A binder for the archaeal transcription factor CBF/NF-Y/archaeal histone domain-containing protein, from Thermoproteaceae, faced a mixed surface. The site was largely helical, with acidic and basic side chains set among aromatic and aliphatic ones. The problem was to cover the nonpolar patches while giving nearby polar groups suitable partners.

Target sequence, possibly one domain of the protein: MFLDLGRNYFVELKNRFKALSWSSLVMPEIPLAPVDRIFKKAGAERVGEDAVQALRDILESIAYDLANRSIEMSKHANRKTITAEDVRAVVRIIRCVPLSV

Starting binder, a 124-residue nanobody: QVQLVESGGGLVQPGGSLRLSCAASGFPIRYYNMAWFRQAPGKEREGVSWLNNLASTTTYVDSVKDRFTISRHNANNTVYLQMNMLKPEDTAIYYCAAQSVLFTSRSAESYDYWGQGTQVTVSS

Backbone model:
């Protein structure tokens, strides 16, 4: 979501505050250039912009889910700091849960 | 606080149209699989339409195919269900639901977040 209020007419007085809060949660975080480089390291000669955007979006969605699960791991351990062990533990749990098509 | 709020239900004549909205707060829907379910009186909750985030695909139960369209508007954190050519058998409470992108099951048990539902009634 853009923070430029001139482009978004859905902003009402109350909804402006809501929209600003939501924009920090919905904006992409991962830059496209590193994702393009990953394609190139994997052997791609040419990569469409739409492919780079698609991979970025997929990576962000997976990262967000893993982050939420890692937060739950730290909370269960009564800790405020998420550790690498929390992230690795989440990955081990997911590998044991059957994923359907 | 995570919340899904459905709106846009109501009474409509057979052959009519409705557009349901599902506004999400507390989480960005762009990172989730989204779906619509419905429950008619005395029946089990059934899936209606599914939006798979990772595959960027939509799926529909056969009875609503070509009549219903699920869509997502990430900028306003809202999912829609456009319902056309409505029939009396479409009468139900409609629920919006969200699921981790790591799960691709279409069953209701795999969905973590649920709205409270909006009533759709199709009658002459």

Residues were numbered sequentially along each chain, not by an antibody scheme. All structures and binding effects were computed, not measured, and may be mistaken. Each round mutated the parent sequence, the best design up to that point.

## Round 1: Y32P

The Y32P variant was predicted to bind the target less tightly than the parent sequence. In CDR1, binder Y32 had packed against target Y64 and hydrogen-bonded to target N68. Proline has neither an aromatic ring nor a hydroxyl, and it restricts the backbone. Any of these differences may have mattered, but the variant could not be placed reliably on the target.

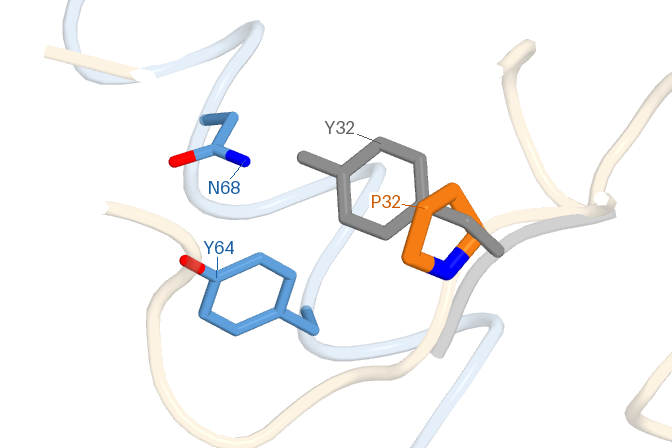
Y32P laid onto the parent's pose near target Y64 and N68, with the old side chain gray, the new one orange and target residues blue. Only one of the repeated predictions is pictured each time, with dashes for its possible hydrogen bonds; the text follows the consensus of the predictions, so the two can differ.

## Round 2: Y31F

Predicted binding after Y31F was worse than that of the parent sequence. Binder Y31, also in CDR1, had lain against target E60, S61 and Y64 and hydrogen-bonded to E60. Phenylalanine keeps the ring and removes only the hydroxyl, so the result suggested that this bond mattered, although the variant's position was uncertain.

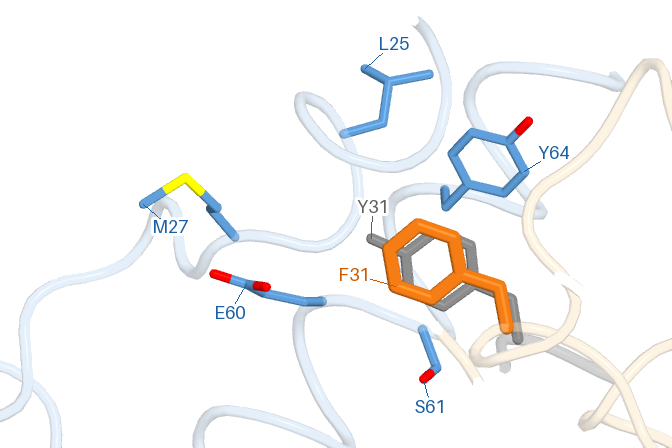
Y31F with target E60, S61 and Y64.

## Round 3: Y31E

When Y31E was modeled, the complex was destabilized. No dependable pose emerged, but glutamate would remove the aromatic surface and bring a negative charge toward target E60 and D57, plausibly replacing attraction with repulsion.

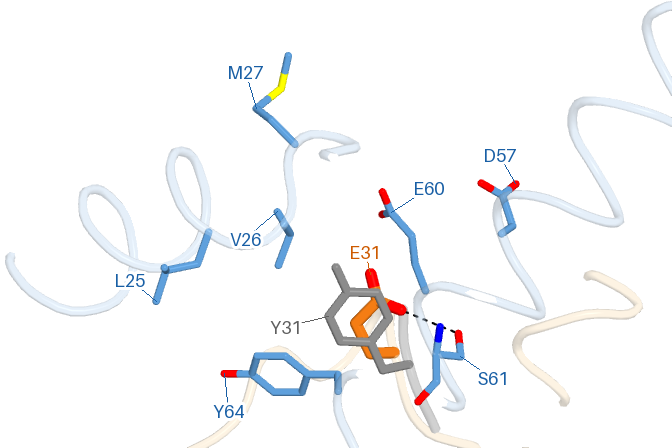
Y31E with target D57, E60, S61 and Y64.

## Round 4: F27T/Y31W/Y32S/L54F

The F27T/Y31W/Y32S/L54F variant was expected to bind less tightly than the parent sequence. Binder F27 had only grazed target W22 and Y64, while L54 in CDR2 had packed against target I58. Both CDR1 tyrosines were replaced too, one by a larger ring and one by a small polar group. The binding geometry was unresolved, and no single mutation could be blamed.

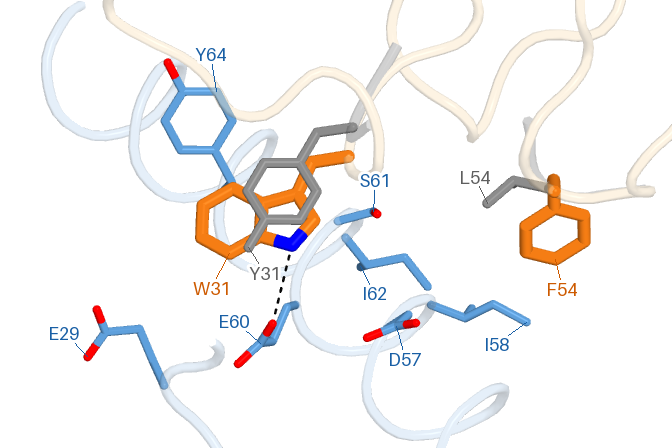
Y31W and L54F with target I58, E60, S61 and Y64.

## Round 5: V101Y

Computed binding after V101Y was poorer than that of the parent sequence. Binder V101, in CDR3, had rested against target S61. A compact side chain lying against a helix may leave little room for a tyrosine ring, though crowding remained an inference without a trustworthy pose.

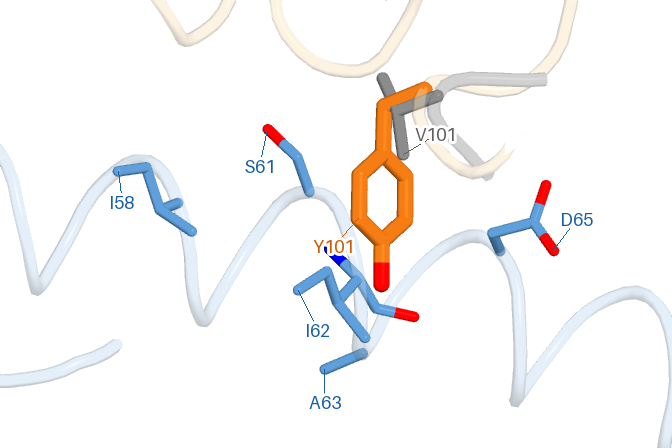
V101Y laid onto the parent's pose near target S61, I62 and D65.

## Round 6: T104Q

When T104Q was modeled, the stability of the complex was about the same, and the parent sequence was retained. Binder T104, in CDR3, had packed against the target's C-terminal S100 and V101 and hydrogen-bonded to their backbone. Glutamine might offer similar bonds, or those contacts might have contributed little. The model was too uncertain to say which.

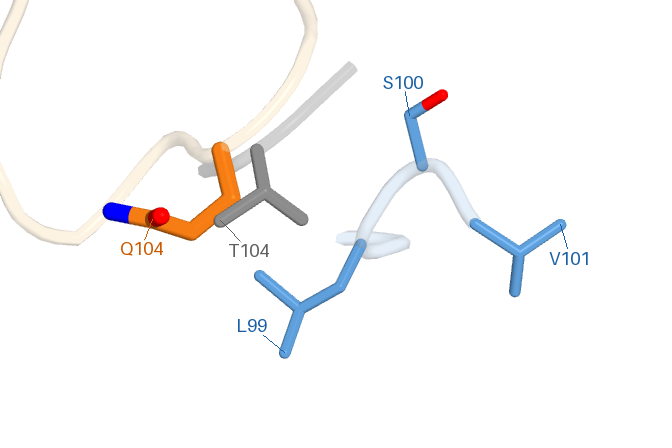
T104Q with target L99, S100 and V101.

## Round 7: R30G/N53P/A55D/T104M

The R30G/N53P/A55D/T104M variant was predicted to bind more weakly than the parent sequence. Binder R30, in CDR1, had formed salt bridges with target D57 and E60 and bonded to the backbone of target V26. In CDR2, N53 had hydrogen-bonded to target S61, whereas A55 had no steady partner. Glycine, proline and methionine removed the polar side chains at 30, 53 and 104, and aspartate added negative charge against a partly acidic site. These effects could not be separated, and no reliable pose was found.

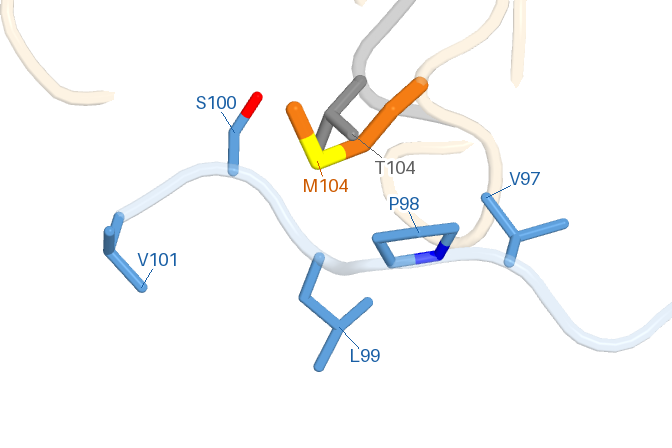
T104M with target V97, P98, L99, S100 and V101.

## Round 8: Y31R/Y32K/F103D/S105V

Modeled binding after Y31R/Y32K/F103D/S105V was worse than that of the parent sequence. Positive charges might seem suited to the target's acidic residues, but here they replaced the rings that had packed against target Y64. In CDR3, binder F103 had lain against target V97, and S105 had only brushed target S100. Lost aromatic packing was one possible cause, unconfirmed because the variant's placement was doubtful.

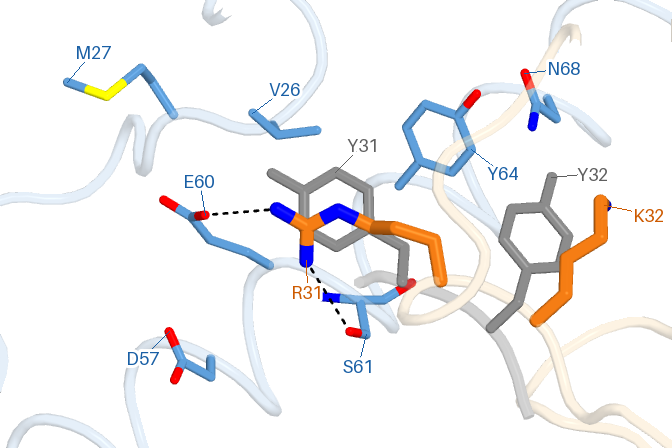
Y31R and Y32K with target D57, E60, Y64 and N68.

## Round 9: Y31L

When Y31L was modeled, the complex was destabilized and lacked a well-defined pose. Leucine is hydrophobic but has neither a flat ring for target Y64 nor a donor for target E60. As with phenylalanine, nonpolar bulk alone appeared insufficient.

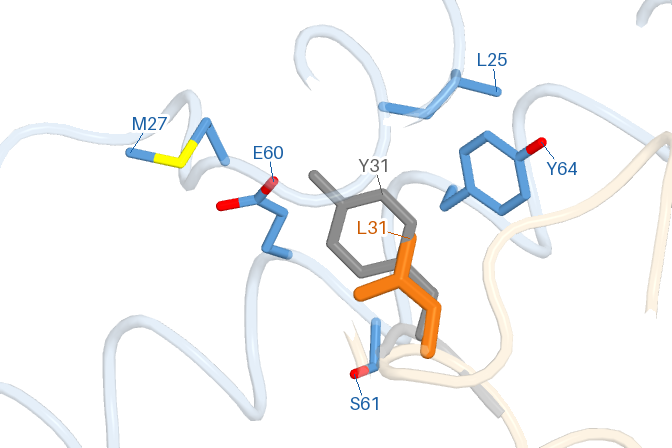
Y31L with target E60, S61 and Y64.

## Round 10: F27Y

The F27Y variant was computed to bind less tightly than the parent sequence. Binder F27 had made only marginal contact with target W22 and Y64, so the contacts did not explain the loss, and the variant gave no firm pose. This position often packs into the nanobody itself, where an added hydroxyl could disturb CDR1.

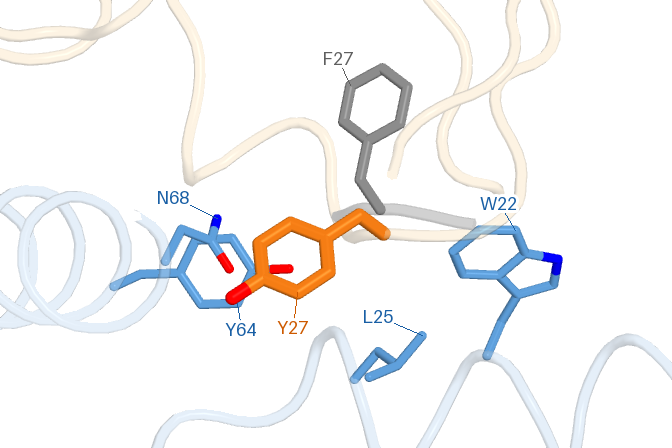
F27Y laid onto the parent's pose near target W22, L25 and Y64.

## Round 11: F27R/P28G/Y32F/L54V

Predicted binding after F27R/P28G/Y32F/L54V fell below that of the parent sequence. Binder P28 had packed against target L25 and Y64, and glycine would remove that surface while loosening CDR1. The other mutations put a charge at 27, deleted the hydroxyl at 32 and shortened the side chain facing target I58. With the pose uncertain, their individual costs were unknown.

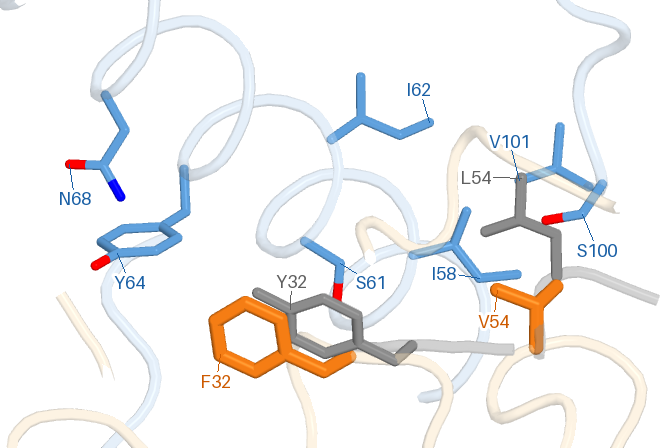
L54V and Y32F with target I58, I62, Y64 and N68.

## Round 12: P28E/Y31N/S100N/F103I

When P28E/Y31N/S100N/F103I was modeled, the complex became less stable. Binder S100, in CDR3, had hydrogen-bonded to target D65 and R69, and asparagine might not reproduce that geometry. The variant also exchanged the packing rings at 28 and 31 for polar groups and reduced the side chain next to target V97. No credible pose distinguished among these explanations.

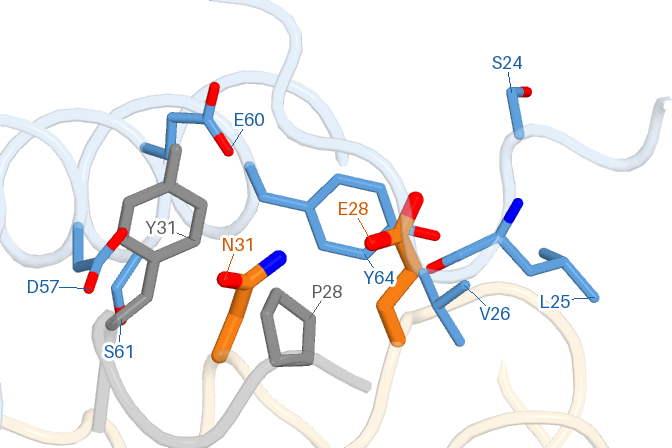
Y31N and P28E with target L25, E60, S61 and Y64.

## Round 13: F27V

The F27V variant was expected to bind less tightly than the parent sequence. Again the position's faint target contacts offered no explanation, and the variant could not be located with confidence. Short, β-branched valine may have supported the CDR1 loop poorly.

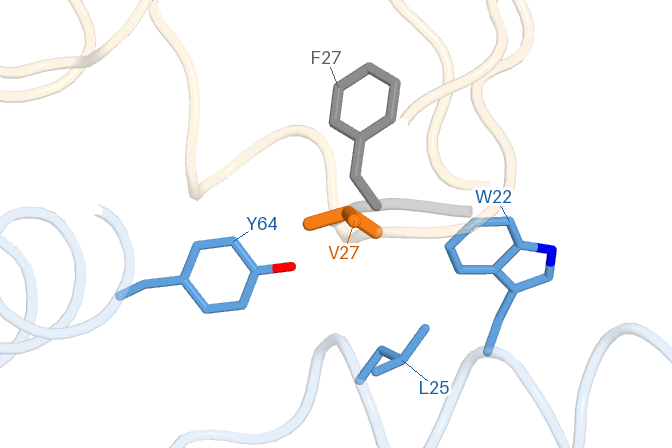
F27V laid onto the parent's pose near target W22, L25 and Y64.

## Round 14: S100R

Predicted binding after S100R was far better than that of the parent sequence, and the variant became the new parent. Serine had hydrogen-bonded to target D65 and R69. Arginine reached farther along the helix, hydrogen-bonding to target N68 and forming a salt bridge with target E72. Its length and charge apparently outweighed the nearby positive charge of target R69.

The surrounding contacts shifted as well. The backbone of binder V101 and L102 now hydrogen-bonded to target D65, and L102 gained packing against target L66, suggesting a better-seated CDR3. Meanwhile, binder S25 lost contact with target W22, Y32 lost its bond to target N68, and T104 lost its bond to the backbone of target S100.

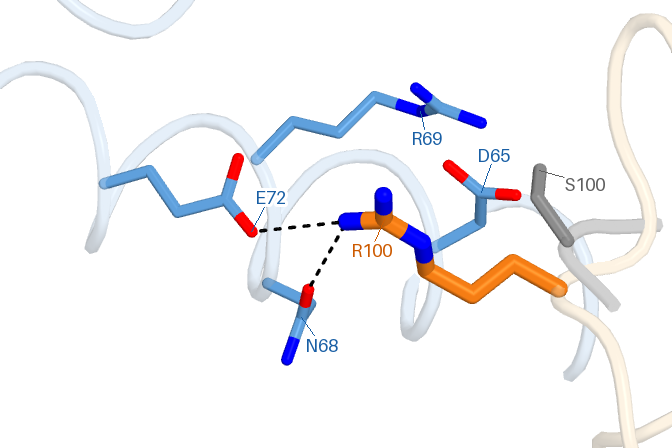
S100R with target D65, N68, R69 and E72.

## Round 15: N52Q

When N52Q was modeled, the complex was essentially unaffected, and the S100R parent was kept. Neither asparagine nor glutamine at this CDR2 position made steady contact with the target, which was consistent with a slightly longer amide making little difference.

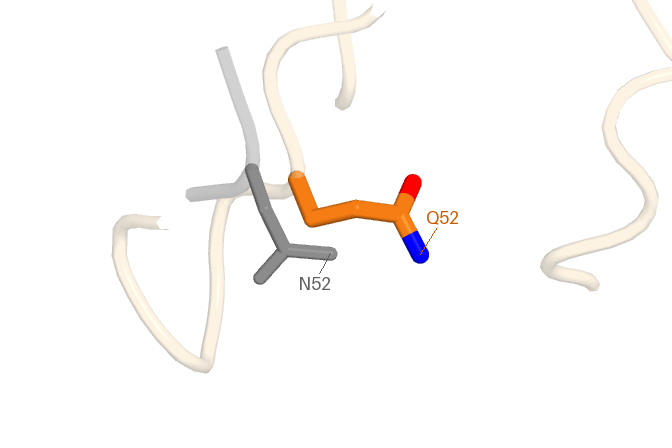
N52Q, with no target residue close enough to be drawn.

## Round 16: G26S

The G26S variant was predicted to bind more tightly than the parent sequence, and the mutation was carried forward. Glycine at this CDR1 position had no steady target contact, and serine only grazed target L25. Nearby, binder R30 gained a hydrogen bond to the backbone of target V26 and moved away from the like charge of target R56, but lost its packing on V26 and its salt bridge to target E60. This mixed exchange did not clearly explain the gain. Serine may have acted indirectly by restricting the loop.

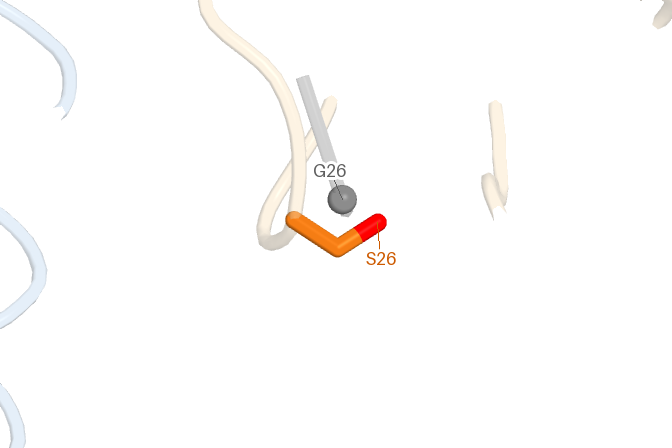
G26S, with no target residue near enough to be shown.

## Round 17: F27L/N52Q/V101T/F103Q

Computed binding after F27L/N52Q/V101T/F103Q was better than that of the parent sequence, and all four mutations joined G26S and S100R in the new parent. Binder T101, similar in shape to valine, preserved the packing against target S61 and D65 and the backbone bond to D65, while adding a hydroxyl in polar surroundings. Binder L27 still brushed target L25, Q52 had no steady partner, and Q103 touched target R69 only lightly, as F103 had by then.

Binder Y32 also gained a hydrogen bond to target Y64. None of the mutations could be credited individually, although N52Q alone had been neutral in an earlier parent. Leucine at 27 was evidently tolerated in this setting, perhaps filling space within the loop better than valine.

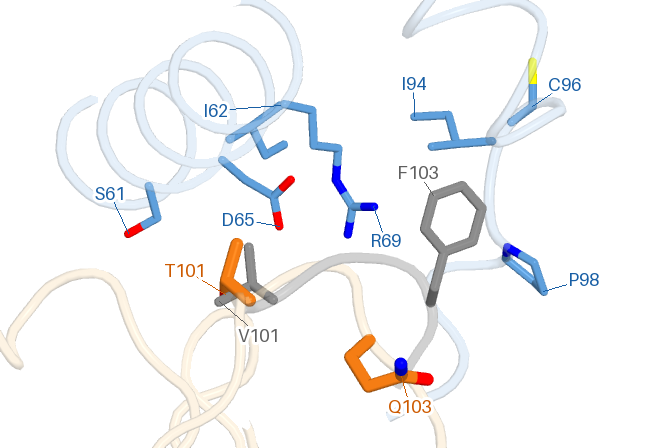
V101T and F103Q with target S61, I62, D65 and R69.

## Round 18: L54P

When L54P was modeled, the complex was greatly destabilized, and the mutation was discarded. Binder L54 had packed against target I58 and I62, whereas proline reached only I58. Binder N53 also lost its bond to target S61, N77 its packing against target W22, and R100 its bond to target N68. The spread of these losses suggested that proline both shrank a hydrophobic contact and altered CDR2 enough to shift the binder.

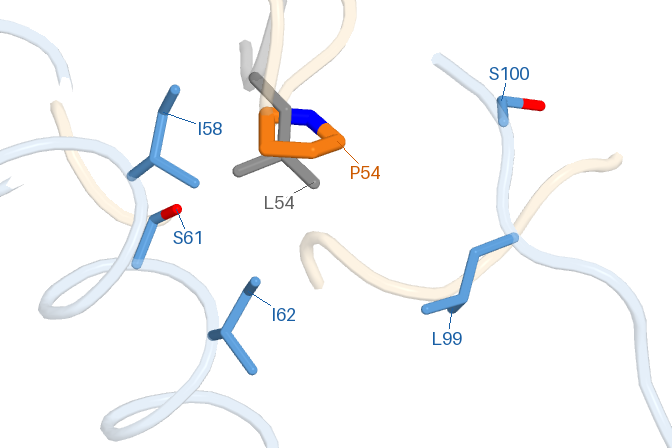
L54P with target I58, S61 and I62.

## Round 19: Y31D

The Y31D variant was predicted to bind far less tightly than the parent sequence, which was retained. Aspartate hydrogen-bonded to target S61 and still touched target Y64, but lost tyrosine's bond to target E60 and its packing against E60 and S61. Binder R100 also lost its bond to target N68. A short carboxylate near an acidic residue was probably a poor substitute for a ring bearing a hydrogen-bond donor.

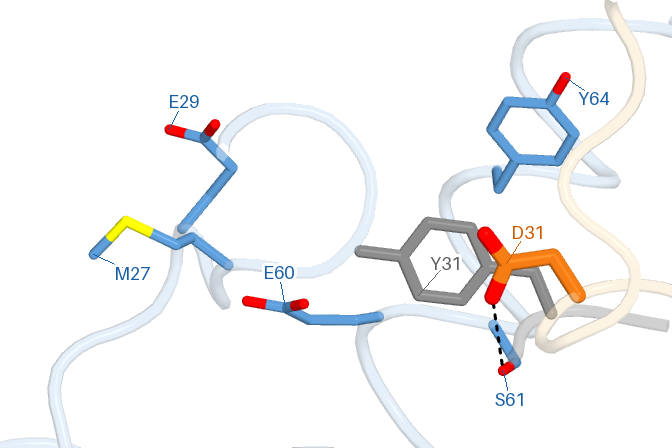
Y31D with target E60, S61 and Y64.

## What the target favored

The best design was the product of round 17, G26S/F27L/N52Q/S100R/V101T/F103Q. It had a confidently modeled interface and was predicted to bind far better than the starting nanobody.

Final sequence: QVQLVESGGGLVQPGGSLRLSCAASSLPIRYYNMAWFRQAPGKEREGVSWLQNLASTTTYVDSVKDRFTISRHNANNTVYLQMNMLKPEDTAIYYCAAQRTLQTSRSAESYDYWGQGTQVTVSS

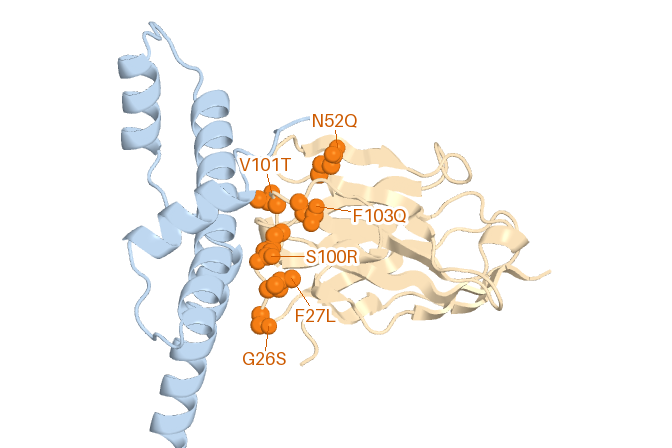
The whole final complex, with the target pale blue, the binder pale orange and the side chains that differ from the start as orange spheres.

The predictions favored a binder that followed the target helix from D57 to E72. The clearest gain came from arginine at binder position 100, long enough to reach target N68 and E72. Beside it, a compact residue at 101, valine or threonine, and L102 lay against target D65 and bonded to it through their backbone. In CDR2, leucine at 54 covered target I58 and I62, while N53 bonded to target S61.

In CDR1, the models favored tyrosine at 31, combining packing against target Y64 with a hydrogen bond to target E60. Every design that replaced it fared worse. Binder P28 and Y32 also packed against Y64, and R30 paired with target D57, although positions 28 and 30 were changed only in combinations. Serine was preferred to glycine at 26 despite little direct contact.

The predictions argued against acidic or purely nonpolar replacements at 31, proline at 32 or 54, tyrosine at 101, and tyrosine or valine at 27.